Engineer: How does a nanobody grip a site that mixes charged side chains and exposed backbone with greasy, aromatic groups? Polar atoms buried there give up water and need new partners. The target is a proteinase inhibitor I42 chagasin domain-containing protein from Listeria, possibly just one domain of it.

Target sequence: MSSKTVNNISVNPIKDNFFLQTDQGVTISFSNREKFNIDPKLRVEKYNSNTKKWVPVKGLIDDESGLIAGGNEKTTYYFKYWFSGIGTYRIYFEFWNSSTRKKASSLTTSTFFIK

Starting nanobody: EVQLVESGGGLVQAGGSLRLSCAASGSFVLGNQLRWYRQAPGKQRELVASISDDDDTNYVDSVKGRFTISRDNAENTLYLQMNSLKPEDTAVYYCWDRGYGEPGSGYWGQGTQVTVSS

The two are predicted to dock like this:
């Protein structure tokens, strides 16, 4: 698995493969090295191998879960609510400054799989 | 209906300590992403501390070294130990459980007042 970092924020699925039988959802590890709290927005995208395109499962959604300045967080995005079954996925994140309410950065996770 | 219930708030002099508790009603089991927020009168609610199911914790700078978030899975209870309290810590404190992680699906407590006199 590989970490993705933009500016002072890093994002990493904790593993490449998540299993419906044994996992509750996709767990993402965050590191916020900014000096301000971050409010993330996210768009889960599923790969369609027939069209070779990434298709949003849902539109861009506020996570309602903050990332504390200088902190590390893990967030589980439950299969039932965030994903559409077995497949190949990535997540596009926008990181918004909680104080100024302006977008600070964005990035897309590495590819991971739900099996 | 799930209700989170905070307790342990009150009036305390500066330098004092309080321990807040957050328990769920009925058979609801606290989830894997738990937080404490606070809201002073006329101010925006702010995230203060967080804890994950593997006990990783985070704190805003203004409370680091003074506040400790913890959870007891056997007691199904979330705690916030607040030491060296300051007047600026005066607020209503809310616990929050992410629930199933859908936007708007989190569970909030009704809040407990903490008042720190100088």
């Amino acid at each position: 698995m590989s970490s993705k970092t933009v500016n002072n924020i890093s994002v990493n699925p904790i593993k490449d493969n998540f299993f419906l039988q044994t996992d509750q959802g996709v767990t993402i590890s965050f590191s916020n090295r900014e000096k301000f709290n971050i409010d993330p927005k996210l768009r889960v995208e599923k790969y369609n191998s027939n069209t070779k395109k990434w298709v949003p499962v849902k539109g861009l959604i506020d996570d309602e879960s903050g990332l504390i300045a200088g902190g590390n967080e893990k967030t589980t995005y439950y299969f039932k609510y965030w994903f559409s079954g077995i497949g190949t996925y990535r997540i596009y994140f926008e990181f918004w400054n909680s104080s100024t309410r302006k977008k600070a950065s964005s990035l897309t996770t590495s590819t991971f799989f739900i099996k | 209906e799930v209700q989170l219930v905070e307790s342990g708030g009150g009036l305390v002099q500066a330098g004092g300590s309080l321990r807040l508790s957050c328990a769920a009603s009925g058979s609801f089991v606290l989830g894997n992403q738990l937080r404490w927020y606070r809201q002073a009168p006329g101010k925006q609610r702010e995230l203060v501390a967080s804890i994950s199911d593997d006990d990783d914790t985070n704190y805003v700078d203004s409370v680091k070294g003074r506040f400790t978030i913890s959870r007891d899975n056997a007691e199904n209870t979330l705690y916030l130990q607040m030491n060296s309290l300051k007047p600026e810590d005066t607020a209503v404190y809310y616990c929050w459980d992410r629930g199933y992680g859908e936007p708007g699906s989190g569970y909030w407590g009704q809040g407990t007042q903490v008042t720190v006199s100088s």

Analyst: The structures and outcomes here are all computed predictions, with no binding measurements behind them. Numbering runs sequentially along each chain, without an antibody scheme. Substitutions are always in the binder, and each variant is built on and compared with the incumbent, the best design so far.

Engineer: Take N58L/Y59I/G101T/E102L. In CDR2, Asn58 hydrogen-bonds to target Asn72 and Glu73, while Tyr59 grazes target Ile68. In CDR3, the Gly101 backbone bonds to target Trp82, and Glu102 rests on target Tyr81.

Analyst: That gives a large predicted loss, with no reliable pose. Leucine cannot make asparagine's side-chain hydrogen bonds, which may contribute.

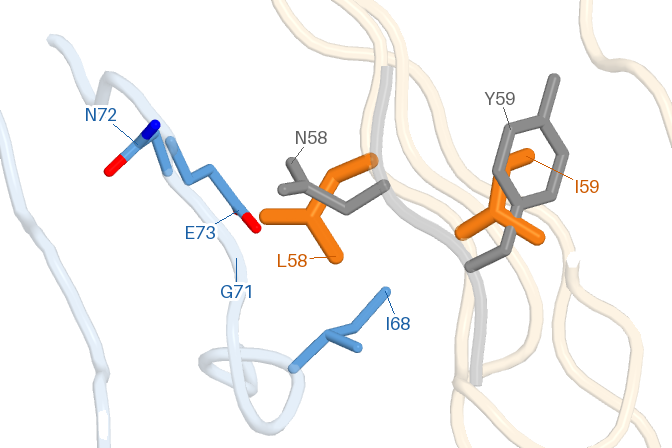
N58L/Y59I near target Ile68, Asn72 and Glu73, with old side chains gray, new ones orange and target residues blue. In every panel, a dashed line is a polar contact in that particular model; the description keeps to bonds found in a majority of the models.

Engineer: What about N58L/G99L/G101K? Besides the Asn58 and Gly101 contacts, this involves Gly99, which brushes target Tyr78.

Analyst: A loss is predicted. The binder's placement is uncertain, so contacts cannot identify the cause.

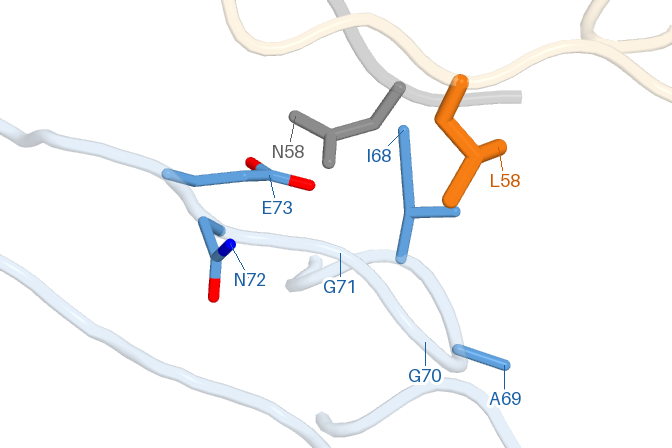
N58L beside the target stretch from Ile68 to Glu73.

Engineer: And N58Y/Y100Q/E102G? Asn58 also lies against target Ile68 and Gly71, Tyr100 skims target Tyr78 and Tyr81, and Glu102 leans on the latter.

Analyst: The predicted loss is large, and no dependable pose emerges. Tyrosine may fit poorly at 58, or glycine may sacrifice packing at 102.

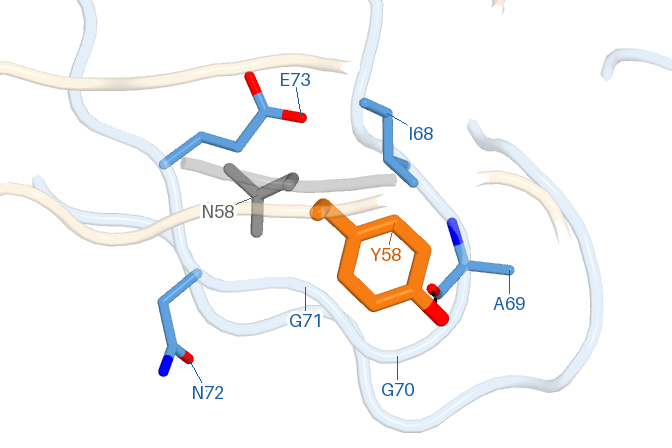
N58Y with target Ile68, Gly71, Asn72 and Glu73.

Engineer: How does D56E/Y100L/E102L/G104I fare? Asp56 has no stable partner, Tyr100 and Glu102 meet the target's tyrosines, and the Gly104 backbone bonds to target Glu64.

Analyst: It brings a large predicted loss and an unsettled complex. Branched isoleucine might restrict a loop shape that glycine allows, though that substitution is not isolated.

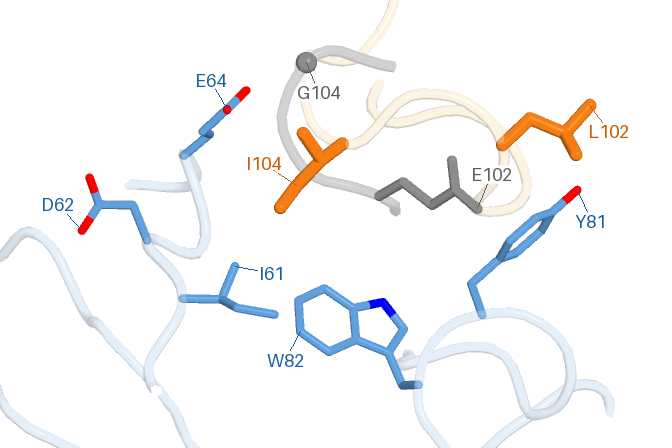
G104I/E102L laid onto the earlier pose, near target Glu64, Tyr81 and Trp82.

Engineer: N58L/R98S/G104E changes Asn58 and Gly104 along with Arg98, which forms a salt bridge with target Asp63 and lies against target Thr75.

Analyst: A large loss is predicted, without a trustworthy pose. Removing a positive charge and adding a negative one near an acidic target loop is a plausible cause.

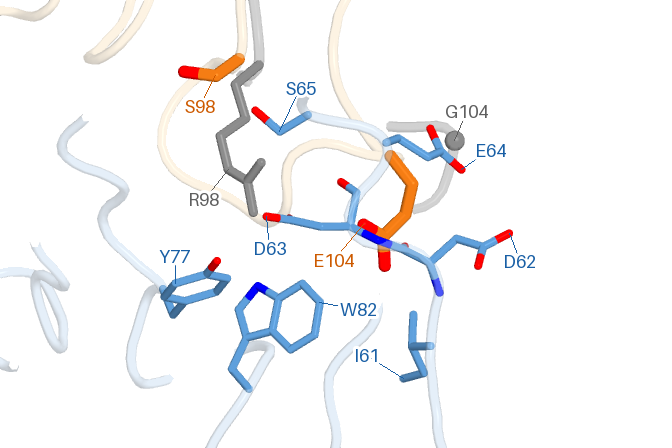
R98S/G104E overlaid on the earlier pose, with target Asp62, Asp63 and Glu64.

Engineer: Consider N32D/W96D/R98Y/Y100G. Asn32 in CDR1 bonds to target Tyr78, Trp96 grazes target Glu64 and Ser65, Arg98 holds its bridge, and Tyr100 makes light aromatic contact.

Analyst: This is a large predicted loss, with the placement unresolved. Two added acids and a missing arginine probably suit that acidic loop poorly.

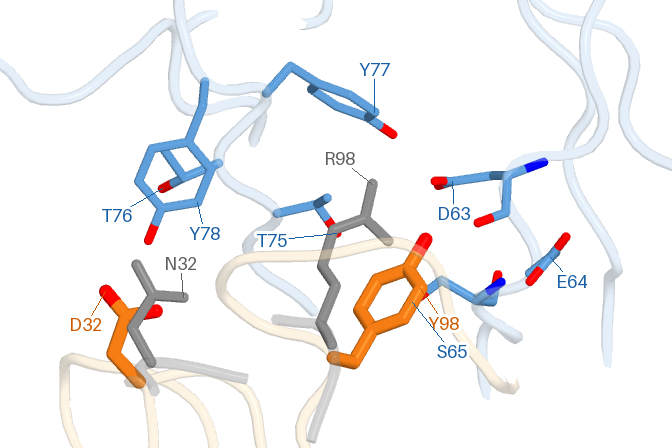
R98Y/N32D superimposed on the earlier pose, with target Asp63, Thr75 and Tyr78.

Engineer: What of S50R/D56N? In CDR2, Ser50 hydrogen-bonds to target Glu73, while Asp56 has no lasting contact.

Analyst: The variant suffers a large predicted loss and has no clear pose. Arginine could complement the glutamate's charge, but may be too bulky here.

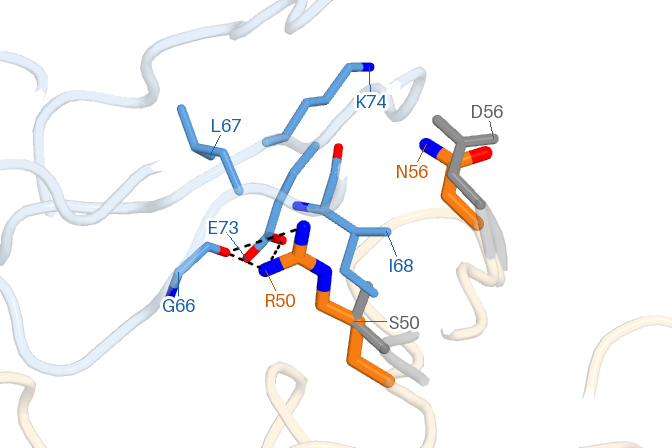
S50R/D56N near target Ile68, Glu73 and Lys74.

Engineer: And N32D/S52N/Y100S? Asn32 bonds to target Tyr78, Ser52 in CDR2 lacks a regular partner, and Tyr100 skims the target's tyrosines.

Analyst: A predicted gain makes this the incumbent. Asn52 bonds to target Glu73, Asp32 has no steady partner, and Ser100 brushes target Tyr78 and Trp82. Binder Trp96 now rests on target Glu64, although binder Arg35 loses its bond to target Ser65. The longer reach at 52 may help, but the three substitutions share the credit.

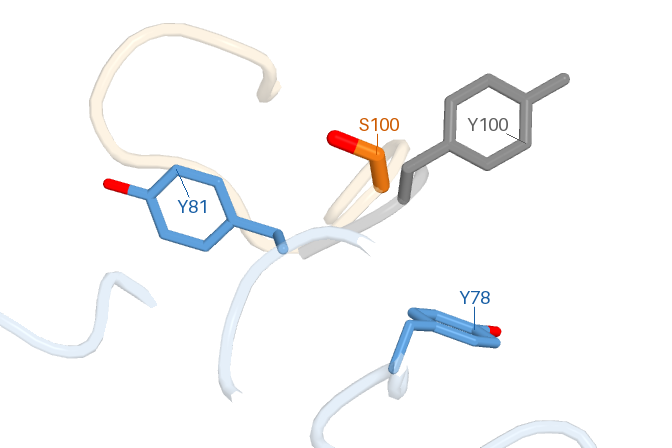
Y100S beside target Tyr78 and Tyr81.

Engineer: From there, what does S50H/N58L/Y59I/G104K do? Ser50 and Asn58 bond to target Glu73, Tyr59 grazes target Ile68 and Ala69, and Gly104 bonds to target Glu64.

Analyst: It produces a large predicted loss and no convincing pose. Removing two of that Glu73's partners could be responsible.

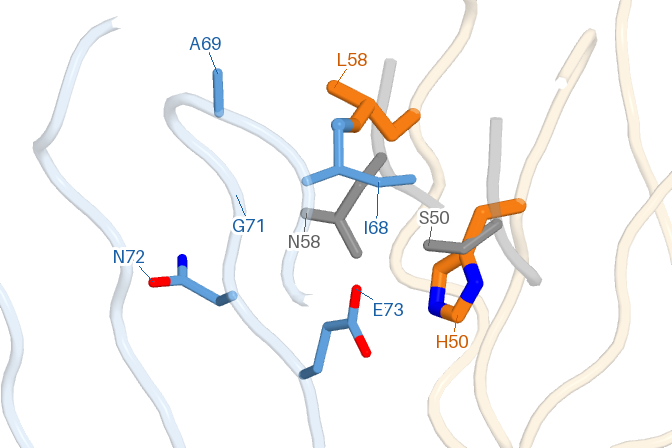
N58L/S50H with target Ile68, Asn72 and Glu73.

Engineer: Take Q33K/N58Y/S100Y/E102R. Gln33 in CDR1 meets the target's Lys74 backbone and Thr75. Asn58 retains its bonds, and Ser100 and Glu102 sit by the target's aromatic residues.

Analyst: The predicted loss is large. Lys33 bridges to target Glu73, Tyr100 rests on target Tyr78, and Arg102 bonds to target Tyr81. However, binder positions 50 and 58 stop bonding to that glutamate, and framework Leu47 loses contacts with target Asn37 and Gly66. The new contacts apparently fail to compensate.

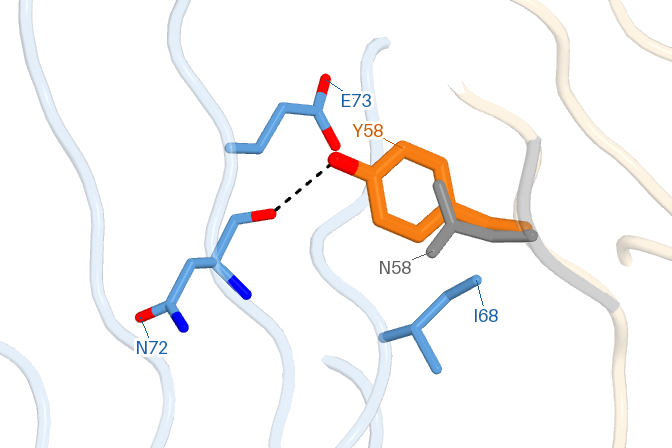
N58Y near target Ile68, Asn72 and Glu73, with the old binder laid onto the new pose.

Engineer: How about Q33P/N58Y/R98K/E102K? Gln33, Asn58 and Glu102 start with the same partners, while Arg98 engages the target's Asp63 and Thr76 backbone.

Analyst: It shows a large predicted loss, and the pose is uncertain. Proline cannot donate glutamine's hydrogen bonds, one of several possible causes.

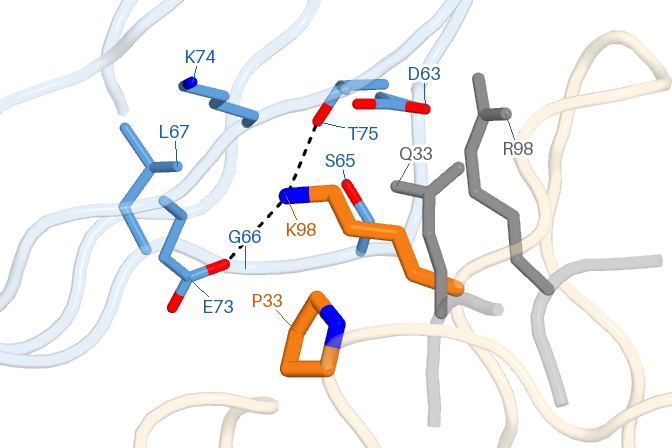
R98K/Q33P with target Asp63, Lys74 and Thr75.

Engineer: Consider R35K/S50G/D56L/S100Q. Arg35 in CDR1 bridges to target Glu73, which Ser50 also bonds to. Asp56 is unengaged, and Ser100 brushes target Tyr78 and Trp82.

Analyst: This yields a predicted gain, and all four carry forward. Lys35 keeps the bridge and bonds to the target's Ser65 and Gly66 backbone. Leu56 covers target Asn72 and Glu73, while Gln100 lies against target Tyr78 and bonds to target Lys80 and Tyr81. Binder positions 50 and 58 release target Glu73, but binder Gln33 picks it up, along with target Ser65. Added packing and rearranged bonds probably both contribute.

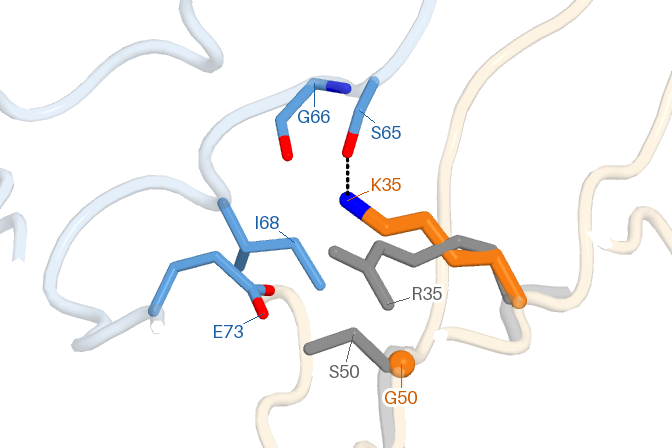
R35K/S50G among target Ser65, Gly66, Ile68 and Glu73.

Engineer: What follows from D32E/K35T/R98H? Asp32 grazes target Tyr78, while Lys35 and Arg98 bridge to target Glu73 and Asp63.

Analyst: A large predicted loss follows, with no reliable placement. Threonine and mostly neutral histidine probably cannot sustain those salt bridges.

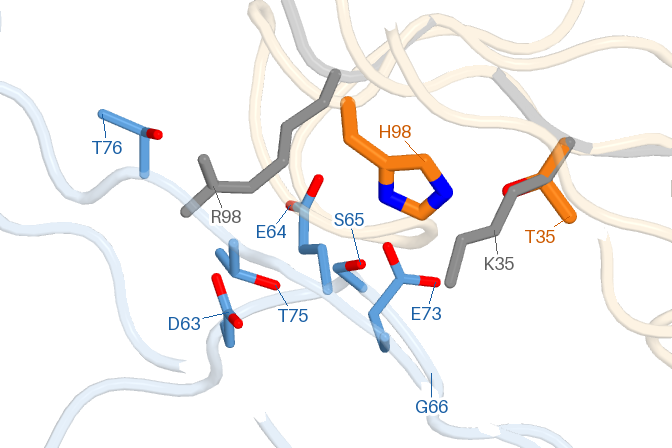
R98H/K35T laid onto the earlier pose, near target Asp63, Ser65 and Glu73.

Engineer: And Q33K/R98K? Gln33 now bonds to target Ser65, Glu73, Thr75 and the Lys74 backbone. Arg98 holds target Asp63 and the Thr76 backbone.

Analyst: The pair gives a predicted loss. Both lysines form salt bridges, but the bonds from these positions to target Ser65 and Thr76 disappear. Glutamine and arginine may offer bonding geometry that charge alone cannot replace.

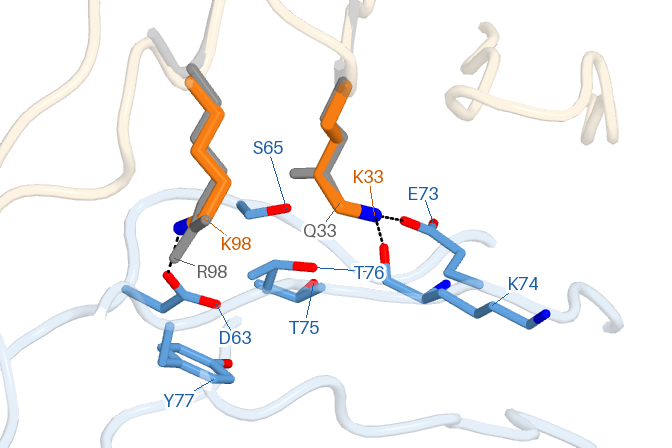
Q33K/R98K with target Asp63, Glu73, Thr75 and Thr76.

Engineer: What about K35R/R98K/G104D/S105T? Lys35 engages target Ser65, Gly66 and Glu73, Arg98 is as before, and Gly104 and Ser105 skim target Glu64.

Analyst: Here the predicted loss is large. Both bridges survive, but Arg35 lacks lysine's additional bonds, and binder Gln33 loses its bond to target Glu73. Asp104 sits near target Asp62 and Glu64, suggesting repulsion.

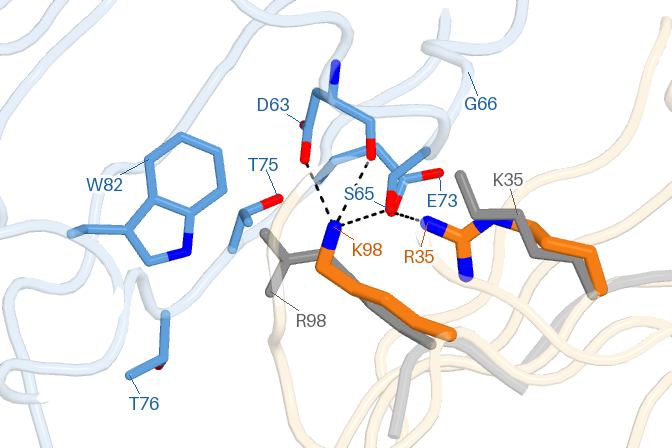
R98K/K35R near target Asp63, Ser65, Gly66 and Glu73.

Engineer: Take N58D/P103A. Asn58 touches the target's Ile68, Gly71 and Asn72 backbone, and Pro103 in CDR3 nestles against target Ile61 and Trp82.

Analyst: A loss is predicted. Asp58 preserves those contacts, whereas Ala103 makes none consistently. Lost hydrophobic packing seems the likely reason, though the new charge may also matter.

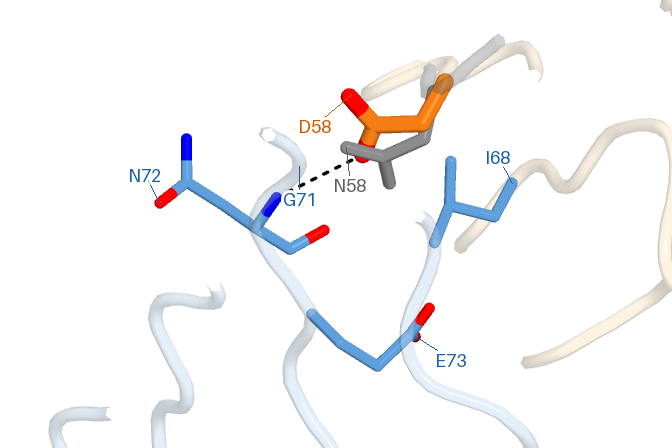
N58D beside target Ile68, Gly71 and Asn72.

Engineer: How does D32G/G50Y/G101H compare? Asp32 and Gly50 lightly touch target Tyr78 and Ile68, respectively, and the Gly101 backbone bonds to target Trp82.

Analyst: It comes out as a large predicted loss. Tyr50 reaches target Glu73 and Lys74, but binder Gln33 loses its bonds to target Ser65, Glu73 and Thr75, perhaps through crowding. His101 also gives up the tryptophan bond.

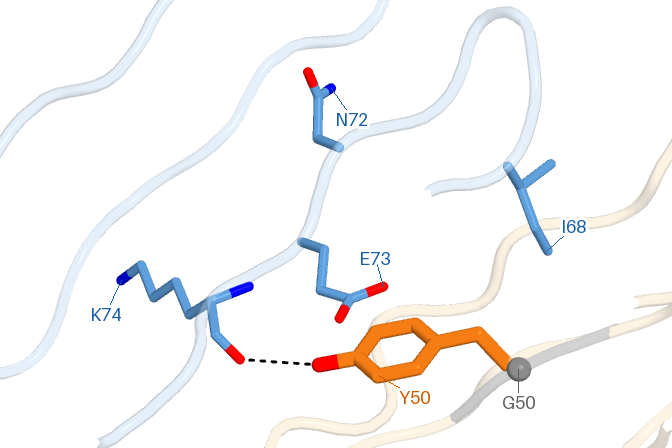
G50Y with target Ile68, Glu73 and Lys74.

Engineer: And G50S/N52Q? Gly50 grazes target Ile68, and Asn52 now only brushes target Glu73 and Lys74.

Analyst: That is a predicted gain, and both are kept. Gln52 lies along target Lys74 and bonds to its backbone, while Ser50 makes only light contact. Framework Gln44 gains packing against target Arg101, and binder Gln33 loses its bond to target Ser65. The extra length at 52 plausibly helps, although neither substitution is isolated.

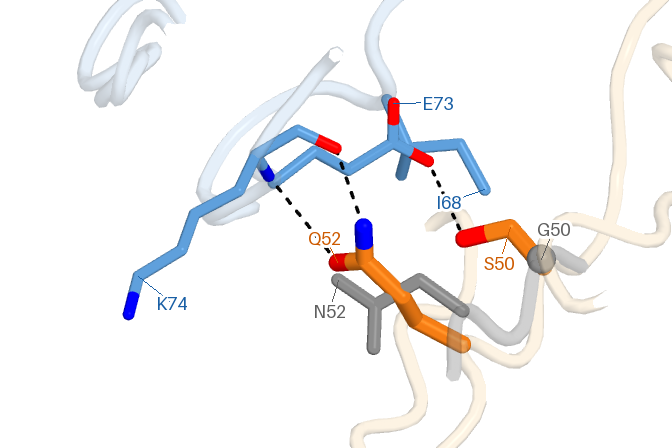
N52Q/G50S near target Ile68, Glu73 and Lys74.

Engineer: Which design is best overall?

Analyst: This incumbent, a large predicted gain over the start, with a confidently modelled interface. It carries N32D/R35K/S52Q/D56L/Y100Q, with position 50 back to serine.

Final sequence: EVQLVESGGGLVQAGGSLRLSCAASGSFVLGDQLKWYRQAPGKQRELVASIQDDDLTNYVDSVKGRFTISRDNAENTLYLQMNSLKPEDTAVYYCWDRGQGEPGSGYWGQGTQVTVSS

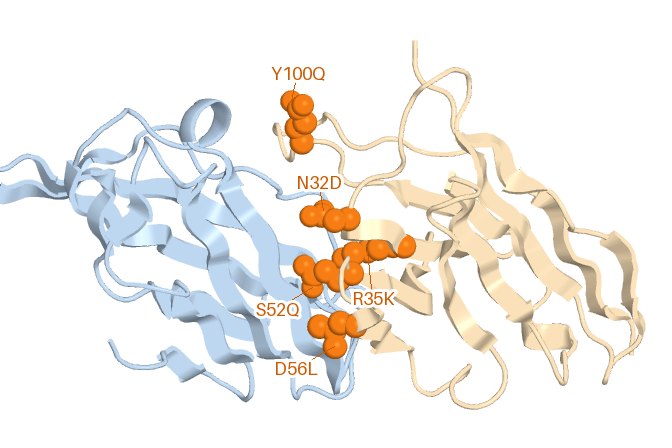
The final complex, with the target pale blue, the binder pale orange and side chains that differ from the start as orange spheres.

Engineer: So what does this target want from a binder?

Analyst: The predictions favor two positive anchors: Lys35 for target Glu73, and Arg98 for target Asp63. Around them they favor neutral amides, with Gln33, Gln52 and Asn58 bonding along the target strand from Asn72 to Thr75. In CDR3, Gln100 and Glu102 meet target Tyr81, the Gly101 backbone bonds to target Trp82, and Pro103 supplies hydrophobic packing. Nonpolar framework residues Leu47 and Val60 cover target Ile68.

Because substitutions come in groups, individual preferences remain inferences. Still, the predictions favor keeping position 50 small and 104 as glycine, and they disfavor replacing Gln33, Asn58 or Arg98, or placing acids beside the target's loop from Asp62 to Glu64.